# Mutating a minibinder against acyl carrier protein

The target was acyl carrier protein: MVDEVRNLFIEVYKLDAECDQIATDEPLFGLSSRFGLDSMDTLRFIAVLHERYGLDIGSTNTDSFRTLDKICETLEADRKSANEGG

The starting design was a 94-residue minibinder: KVAYLILLFKLLKNHPRLQEEIRRFLIELYELVDQIKDPKLKMKAKMVIERFVMRATGLAKRYVHSSKIRRYVLDLMKETEKELRALVEKDKKN

Backbone model:
């Protein structure tokens, strides 16, 4: 899953980074982002994650999208909730 | 700003069709932002999107139980798209 999300991130923002060049614990957005992406750019990726994975945006928190690790944790937790609710 | 989007979708949890319309609209807006080459205009366009999310959240807070909530949000979408397209046109003329 983490490689899939990493590739999606690279694709959405058209980055010239190889998949392995983005550490899973590095910040993706905001002042600490080496990609020049701010919190407004985060909104785009959240919408893309909803479209691709059916993410329940209302059940997330502001920390859910800080790193690839957090995004994958959030998507796995969301998938578990959808299955248990179904 | 992420907090506003999360709250917006939480407030609209019983309005899944409107949630989907908002998501698709955000993707459409960012596709328009991609067309802007001037960095100052591009930043302005991103701020327009942020303002939309904040204003939509305000509407949801006040009107989520009203039958009119969808109309209010769609009217806001129309206003927002017009503003963003004006920035795209300004960029083309520069």
């Amino acid at each position: 899953m983490v490689d899939e999300v990493r590739n999606l991130f690279i694709e959405v923002y058209k980055l010239d980074a190889e998949c392995d060049q983005i550490a899973t614990d590095e910040p993706l957005f905001g002042l600490s982002s080496r990609f020049g992406l701010d919190s407004m750019d985060t909104l785009r990726f959240i919408a893309v994650l909803h479209e691709r994975y059916g993410l329940d945006i209302g059940s997330t928190n502001t920390d859910s999208f800080r790193t690839l690790d957090k995004i994958c944790e959030t998507l796995e937790a969301d998938r578990k909730s959808a299955n248990e609710g179904g | 700003k992420v907090a506003y989007l999360i709250l917006l979708f939480k407030l609209l949890k019983n309005h899944p069709r409107l949630q989907e319309e908002i998501r698709r609209f955000l993707i459409e807006l960012y596709e328009l932002v991609d067309q802007i080459k001037d960095p100052k205009l591009k930043m302005k366009a991103k701020m327009v999107i942020e303002r939309f999310v904040m204003r939509a959240t305000g509407l949801a807070k006040r009107y989520v139980h009203s039958s009119k909530i969808r109309r209010y949000v769609l009217d806001l979408m129309k206003e927002t798209e017009k503003e963003l397209r004006a920035l795209v046109e300004k960029d083309k003329k520069n």

The site centred on the target helix running from S39 to E51. It offered hydrophobic side chains at M40, L43, I46 and A47, with charged D41 and R44 near one end and H50 and E51 at the other. The binder's first helix reached from this surface to target residues I57 through T62, its second lay along the target helix, and its third met target M40 and D41.

Nothing was measured in a lab: the structures were predicted, and each effect was judged from the computed interface.

1. The double mutation L26W and D34E was predicted to be severely damaging relative to the start. On the binder's second helix, L26 had only grazed target A47, whereas tryptophan pressed against target L43 and hydrogen-bonded to its backbone. E34 kept the salt bridge to target R44. Binder Y30 lost its contact with target L43, so the bulky indole may have disturbed its neighbours.

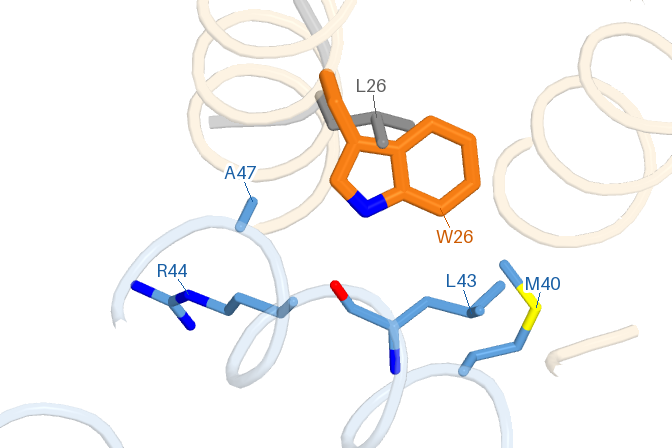
L26W near target M40, L43, R44 and A47, with the old side chain gray, the new one orange and target residues blue. Dashes in these pictures mark polar contacts in a single prediction; some don't hold up in repeat predictions, and the text doesn't count them.

2. With K1E and D34L, the mutant was expected to be a weaker binder than the start. The binder's first residue stayed at the fringe, near target L43. Leucine at 34 could not replace aspartate's salt bridge to target R44, a possible cost, though adding an acid against an already acidic protein may also have mattered.

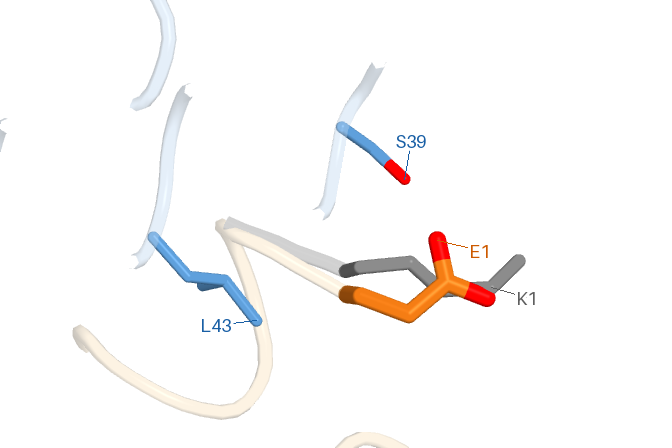
K1E beside target S39 and L43.

3. L5F and R23K were predicted to be tolerated, with no gain over the start. In the first helix, F5 kept leucine's contacts with target L43 and I46 and also reached I57. In the second, K23 behaved like arginine, lying along target A47 and H50 and pairing with E51.

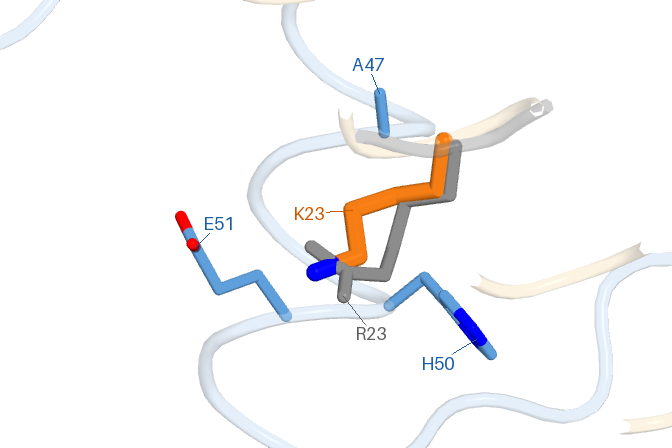
R23K with target A47, H50 and E51.

4. L26I with Y30F was predicted to be advantageous, and this mutant became the best design so far. Isoleucine settled against target A47, which leucine had hardly reached. F30 gave up tyrosine's hydrogen bond to the backbone of target M40 but kept its ring against L43 and R44. Closer hydrophobic packing along the second helix probably helped, though neither mutation was tested alone.

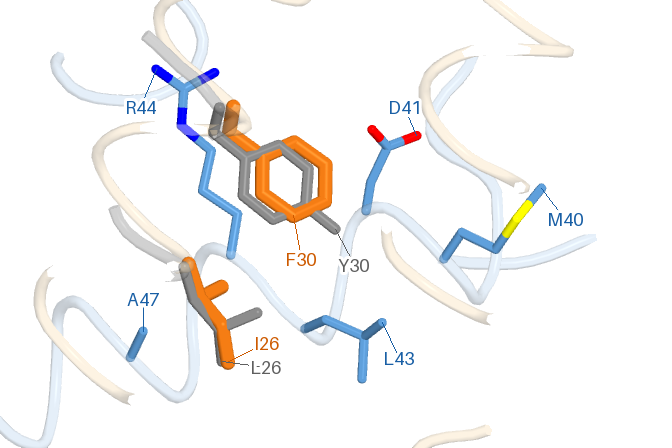
Y30F and L26I facing target M40, D41, L43, R44 and A47.

5. V2M was predicted to be neutral and was not kept. At the start of the first helix, methionine retained valine's contacts with target T42, I46 and T62 and extended to F65. Binder I6 meanwhile lost touch with target G58, perhaps offsetting the longer reach.

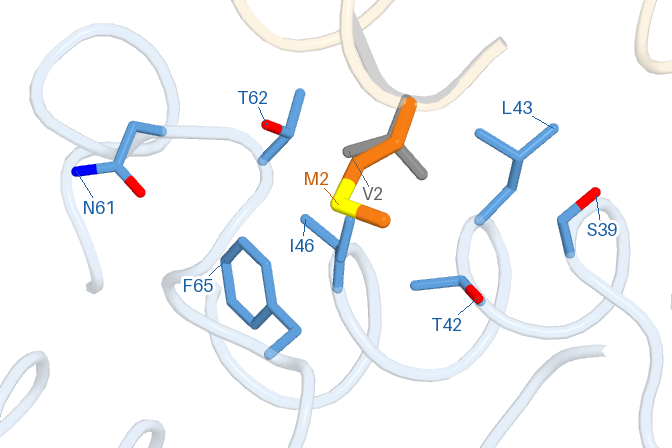
V2M among target S39, T42, L43, I46, N61, T62 and F65.

6. Mutating both ends of the binder, with K1M and K93N, left predicted binding about the same. Methionine rested on target L43, which lysine had only brushed, while position 93 in the fourth helix had no lasting target contact in either form. Neither mutation was carried forward.

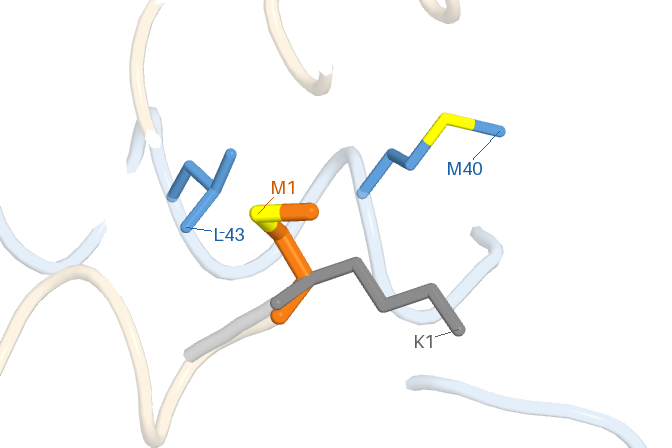
K1M next to target M40 and L43.

7. The mutant carrying I6K and F30N was expected to be a far weaker binder. Binder I6 had nestled against target G58, T60, N61 and T62, and F30 had covered target L43 and R44. The mutant could not be placed reliably on the target, so its contacts are unknown. Making both positions polar plausibly stripped hydrophobic support from two helices at once.

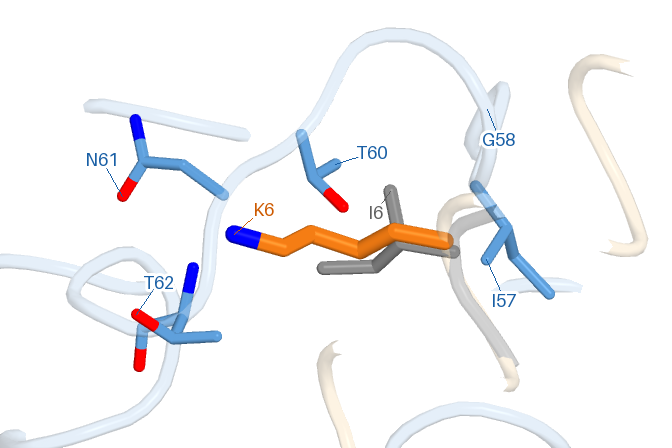
I6K overlaid on the earlier design's pose, with target I57, G58, T60, N61 and T62.

8. R23E and D34S were predicted to be tolerated, leaving the best design so far in place. E23 still lay against target A47, H50 and E51, although it now put a negative charge beside that glutamate. Serine at 34 lost the salt bridges that aspartate had made to target K14 and R44. This suggested that the charge pairs at both positions were dispensable in this design.

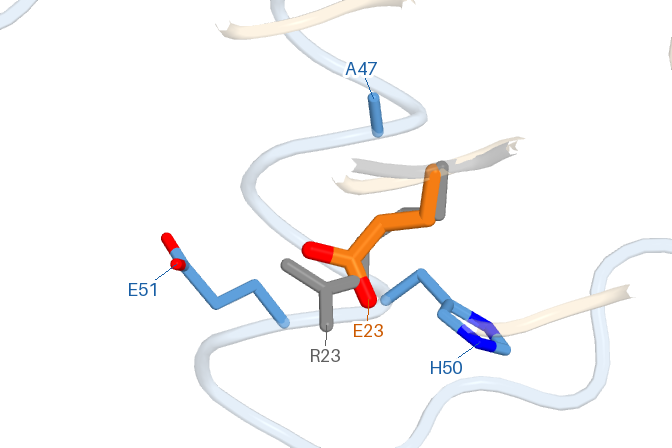
R23E alongside target A47, H50 and E51.

9. E31A made little predicted difference and was set aside. Both glutamate and alanine at this second-helix position only skimmed target R44, so there was apparently little interaction to lose.

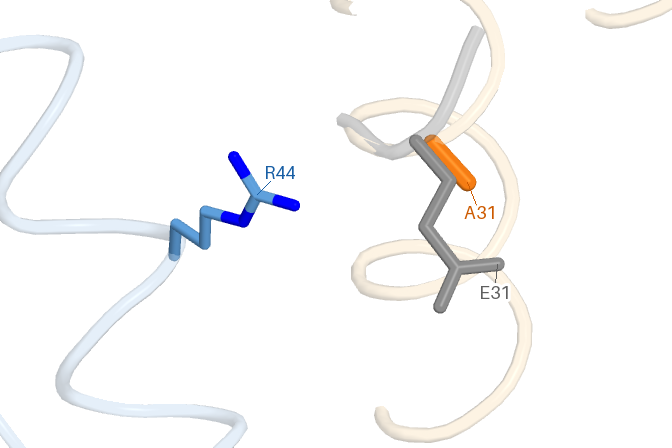
E31A near target R44.

10. R23A was predicted to be highly advantageous and joined L26I and Y30F in the best design so far. Alanine gave up the salt bridge to target E51 but stayed against A47 and H50, and binder K10 gained a hydrogen bond to the backbone of target G58. Since arginine, lysine and glutamate had fared alike, size probably mattered more than charge here. A small, helix-friendly residue may have let the surfaces settle together.

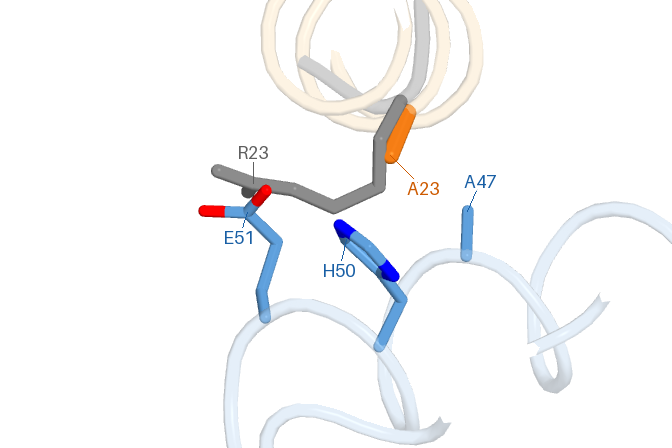
R23A opposite target A47, H50 and E51.

11. Together, I26F and I27Y were predicted to be very damaging. Position 26 shifted its contact from target A47 to L43, while Y27 kept target A47 and V48 but lost E51. Binder A23 also came away from target A47. Two aromatic rings were probably too much bulk where the helices met closely.

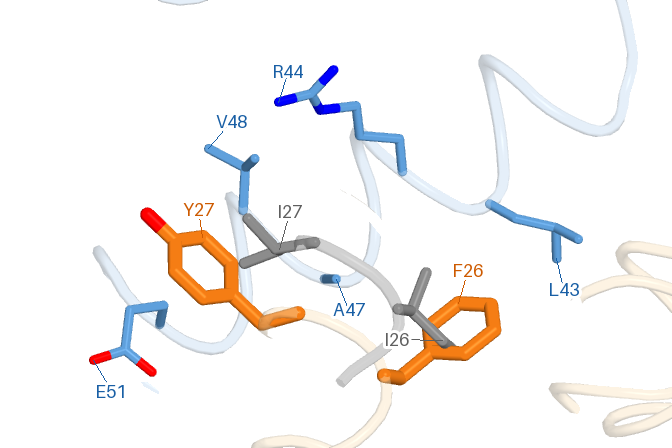
I27Y and I26F with target L43, R44, A47, V48 and E51.

12. The A23F mutant was expected to be a much weaker binder. Phenylalanine kept alanine's contacts with target A47 and H50 and added I57. In the first helix, however, binder F9 lost target I57, I6 lost target G58, and K10 lost its hydrogen bond. The ring seemed to displace that helix, consistent with a need for a small residue at 23.

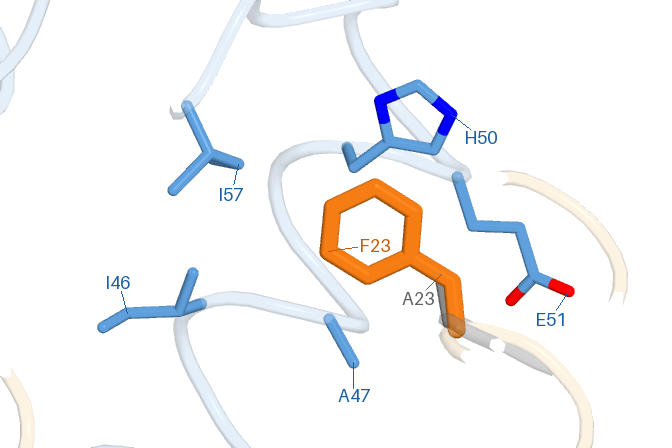
A23F among target I46, A47, H50, E51 and I57.

13. F30Y combined with K46N was predicted to be damaging. Tyrosine restored the hydrogen bond to the backbone of target M40. In the third helix, asparagine lost lysine's salt bridges to target D38 and D41 and most of its contact with M40. Either mutation could have been responsible, since one reversed part of an earlier gain and the other removed a charge suited to an acidic patch.

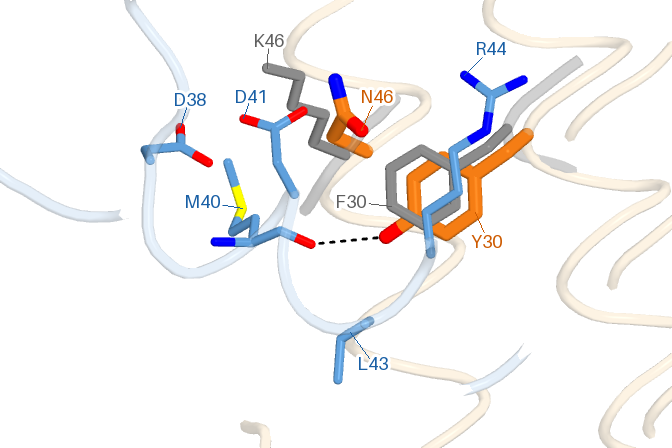
F30Y and K46N beside target D38, M40, D41, L43 and R44.

14. D34E and K46M also gave a mutant expected to bind more weakly. The longer acid at 34 paired with target K14 as well as R44. Methionine preserved lysine's contact with target M40 but could not pair with D38 or D41, suggesting that a hydrophobic chain did only part of lysine's job.

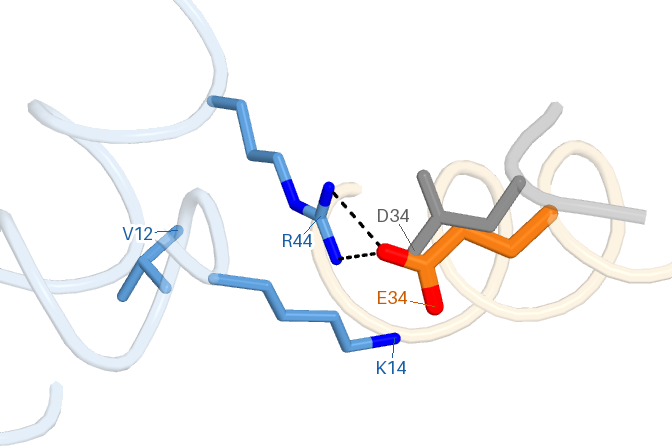
D34E with target V12, K14 and R44.

15. The pair D34Q and K46H was predicted to be damaging. Glutamine reduced the salt bridge with target R44 to a glancing contact, and histidine stayed on target M40 without bridging to D38 or D41. The loss of those two bridges was common to all three K46 mutants, making it a likely cause, although each carried a second mutation.

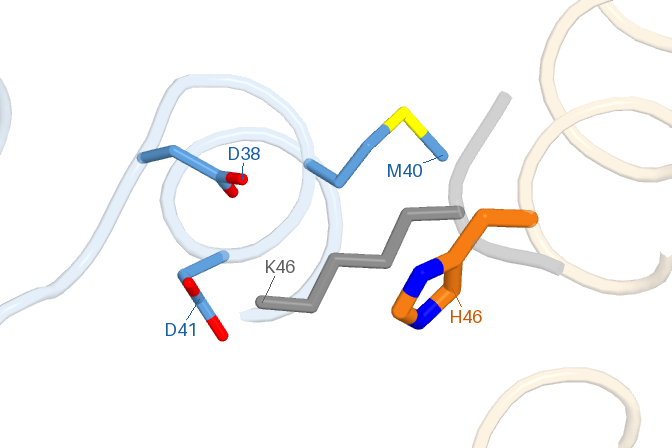
K46H near target D38, M40 and D41.

16. With E20A and E50G, the mutant was expected to be a stronger binder and became the best design so far. Binder E20 in the second helix had sat close to target E51, and alanine removed that like-charge pairing while just brushing target H50. In the third helix, glycine traded glutamate's packing against target M40 for faint contacts with M40 and L43. Less repulsion from the acidic target could explain the gain, but the two effects were not separated.

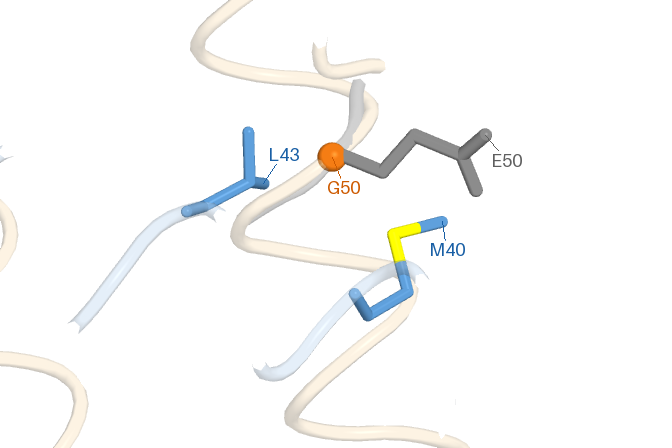
E50G beside target M40 and L43.

17. R24K with F30L was predicted to be strongly damaging. Lysine kept the positive charge at 24 but not arginine's salt bridge to target E51. Leucine touched only target R44, where phenylalanine had spanned D41, L43 and R44. The broad ring may have been needed to cover this patch, though the lost bridge could also have contributed.

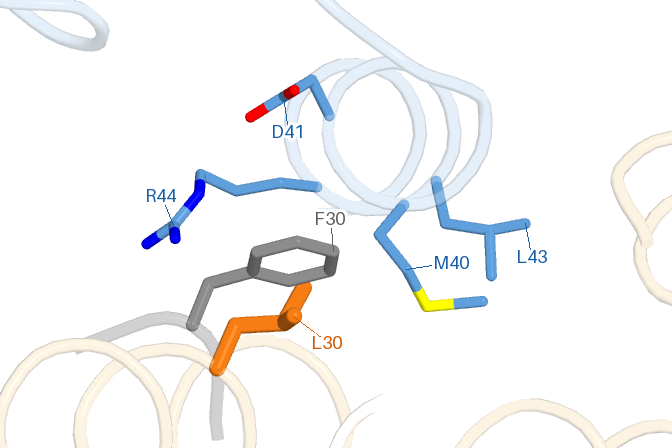
F30L facing target M40, D41, L43 and R44.

18. F9Y and K10Y, neighbours in the first helix, were predicted to be tolerated but were not retained. Y9 met target H50 and I57 just as phenylalanine had. Y10 stayed against target G58 without lysine's hydrogen bond to its backbone, so that bond did not appear essential.

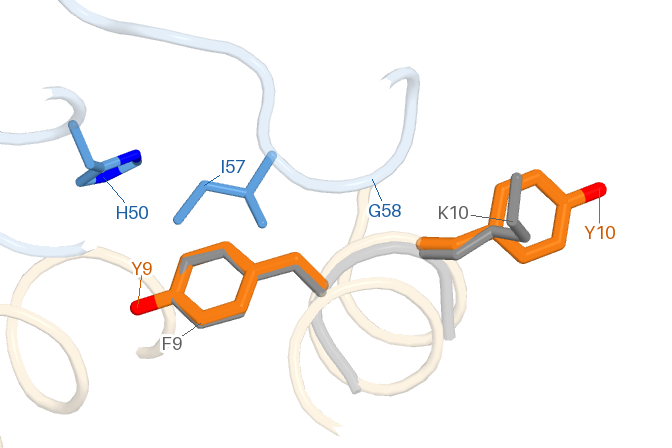
F9Y and K10Y with target H50, I57 and G58.

19. The K1P and L29S mutant was expected to bind about as well as the best design so far, and did not replace it. Proline kept lysine's contact with target M40 and added L43. Position 29, in the second helix, made no consistent target contact as either leucine or serine.

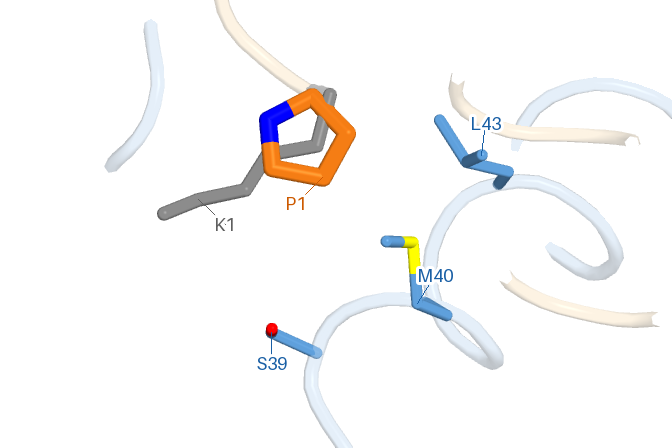
K1P next to target S39, M40 and L43.

The best design overall was mutant 16, which carried E20A, R23A, L26I, Y30F and E50G. It had a confidently modelled interface and was expected to be a far stronger binder than the start.

Its sequence was: KVAYLILLFKLLKNHPRLQAEIARFIIELFELVDQIKDPKLKMKAKMVIGRFVMRATGLAKRYVHSSKIRRYVLDLMKETEKELRALVEKDKKN

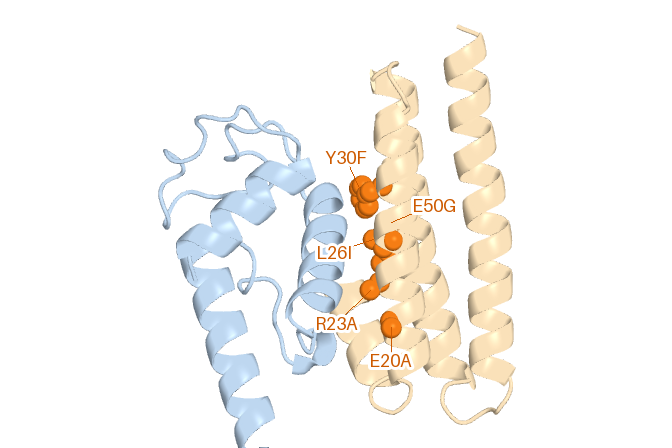
The final complex, with the target pale blue, the binder pale orange and side chains that differ from the start as orange spheres.

Against this target, the predictions favored a close-fitting hydrophobic face built from two binder helices. On the first, V2, L5, I6 and F9 covered target L43, I46 and the stretch from I57 to T62, and larger side chains at 2, 5 and 9 brought no gain. On the second, the preferred set was a small alanine at 23, isoleucines at 26 and 27 around target A47, and phenylalanine at 30 across target L43 and R44. Of those four, only the alanine's benefit was shown by a single mutation.

Around that face, the predictions favored lysine at binder position 46, beside target D38 and D41, and the joint replacement of the binder's glutamates at 20 and 50 with small, neutral residues. Binder R24 and D34 supplied further salt bridges, although one mutant lost D34 without a net penalty. The changes to avoid, mostly inferred from double mutants, were aromatic bulk at 23, 26 or 27, polar residues at 6 and 30, and loss of the ring at 30 or the positive charge at 46.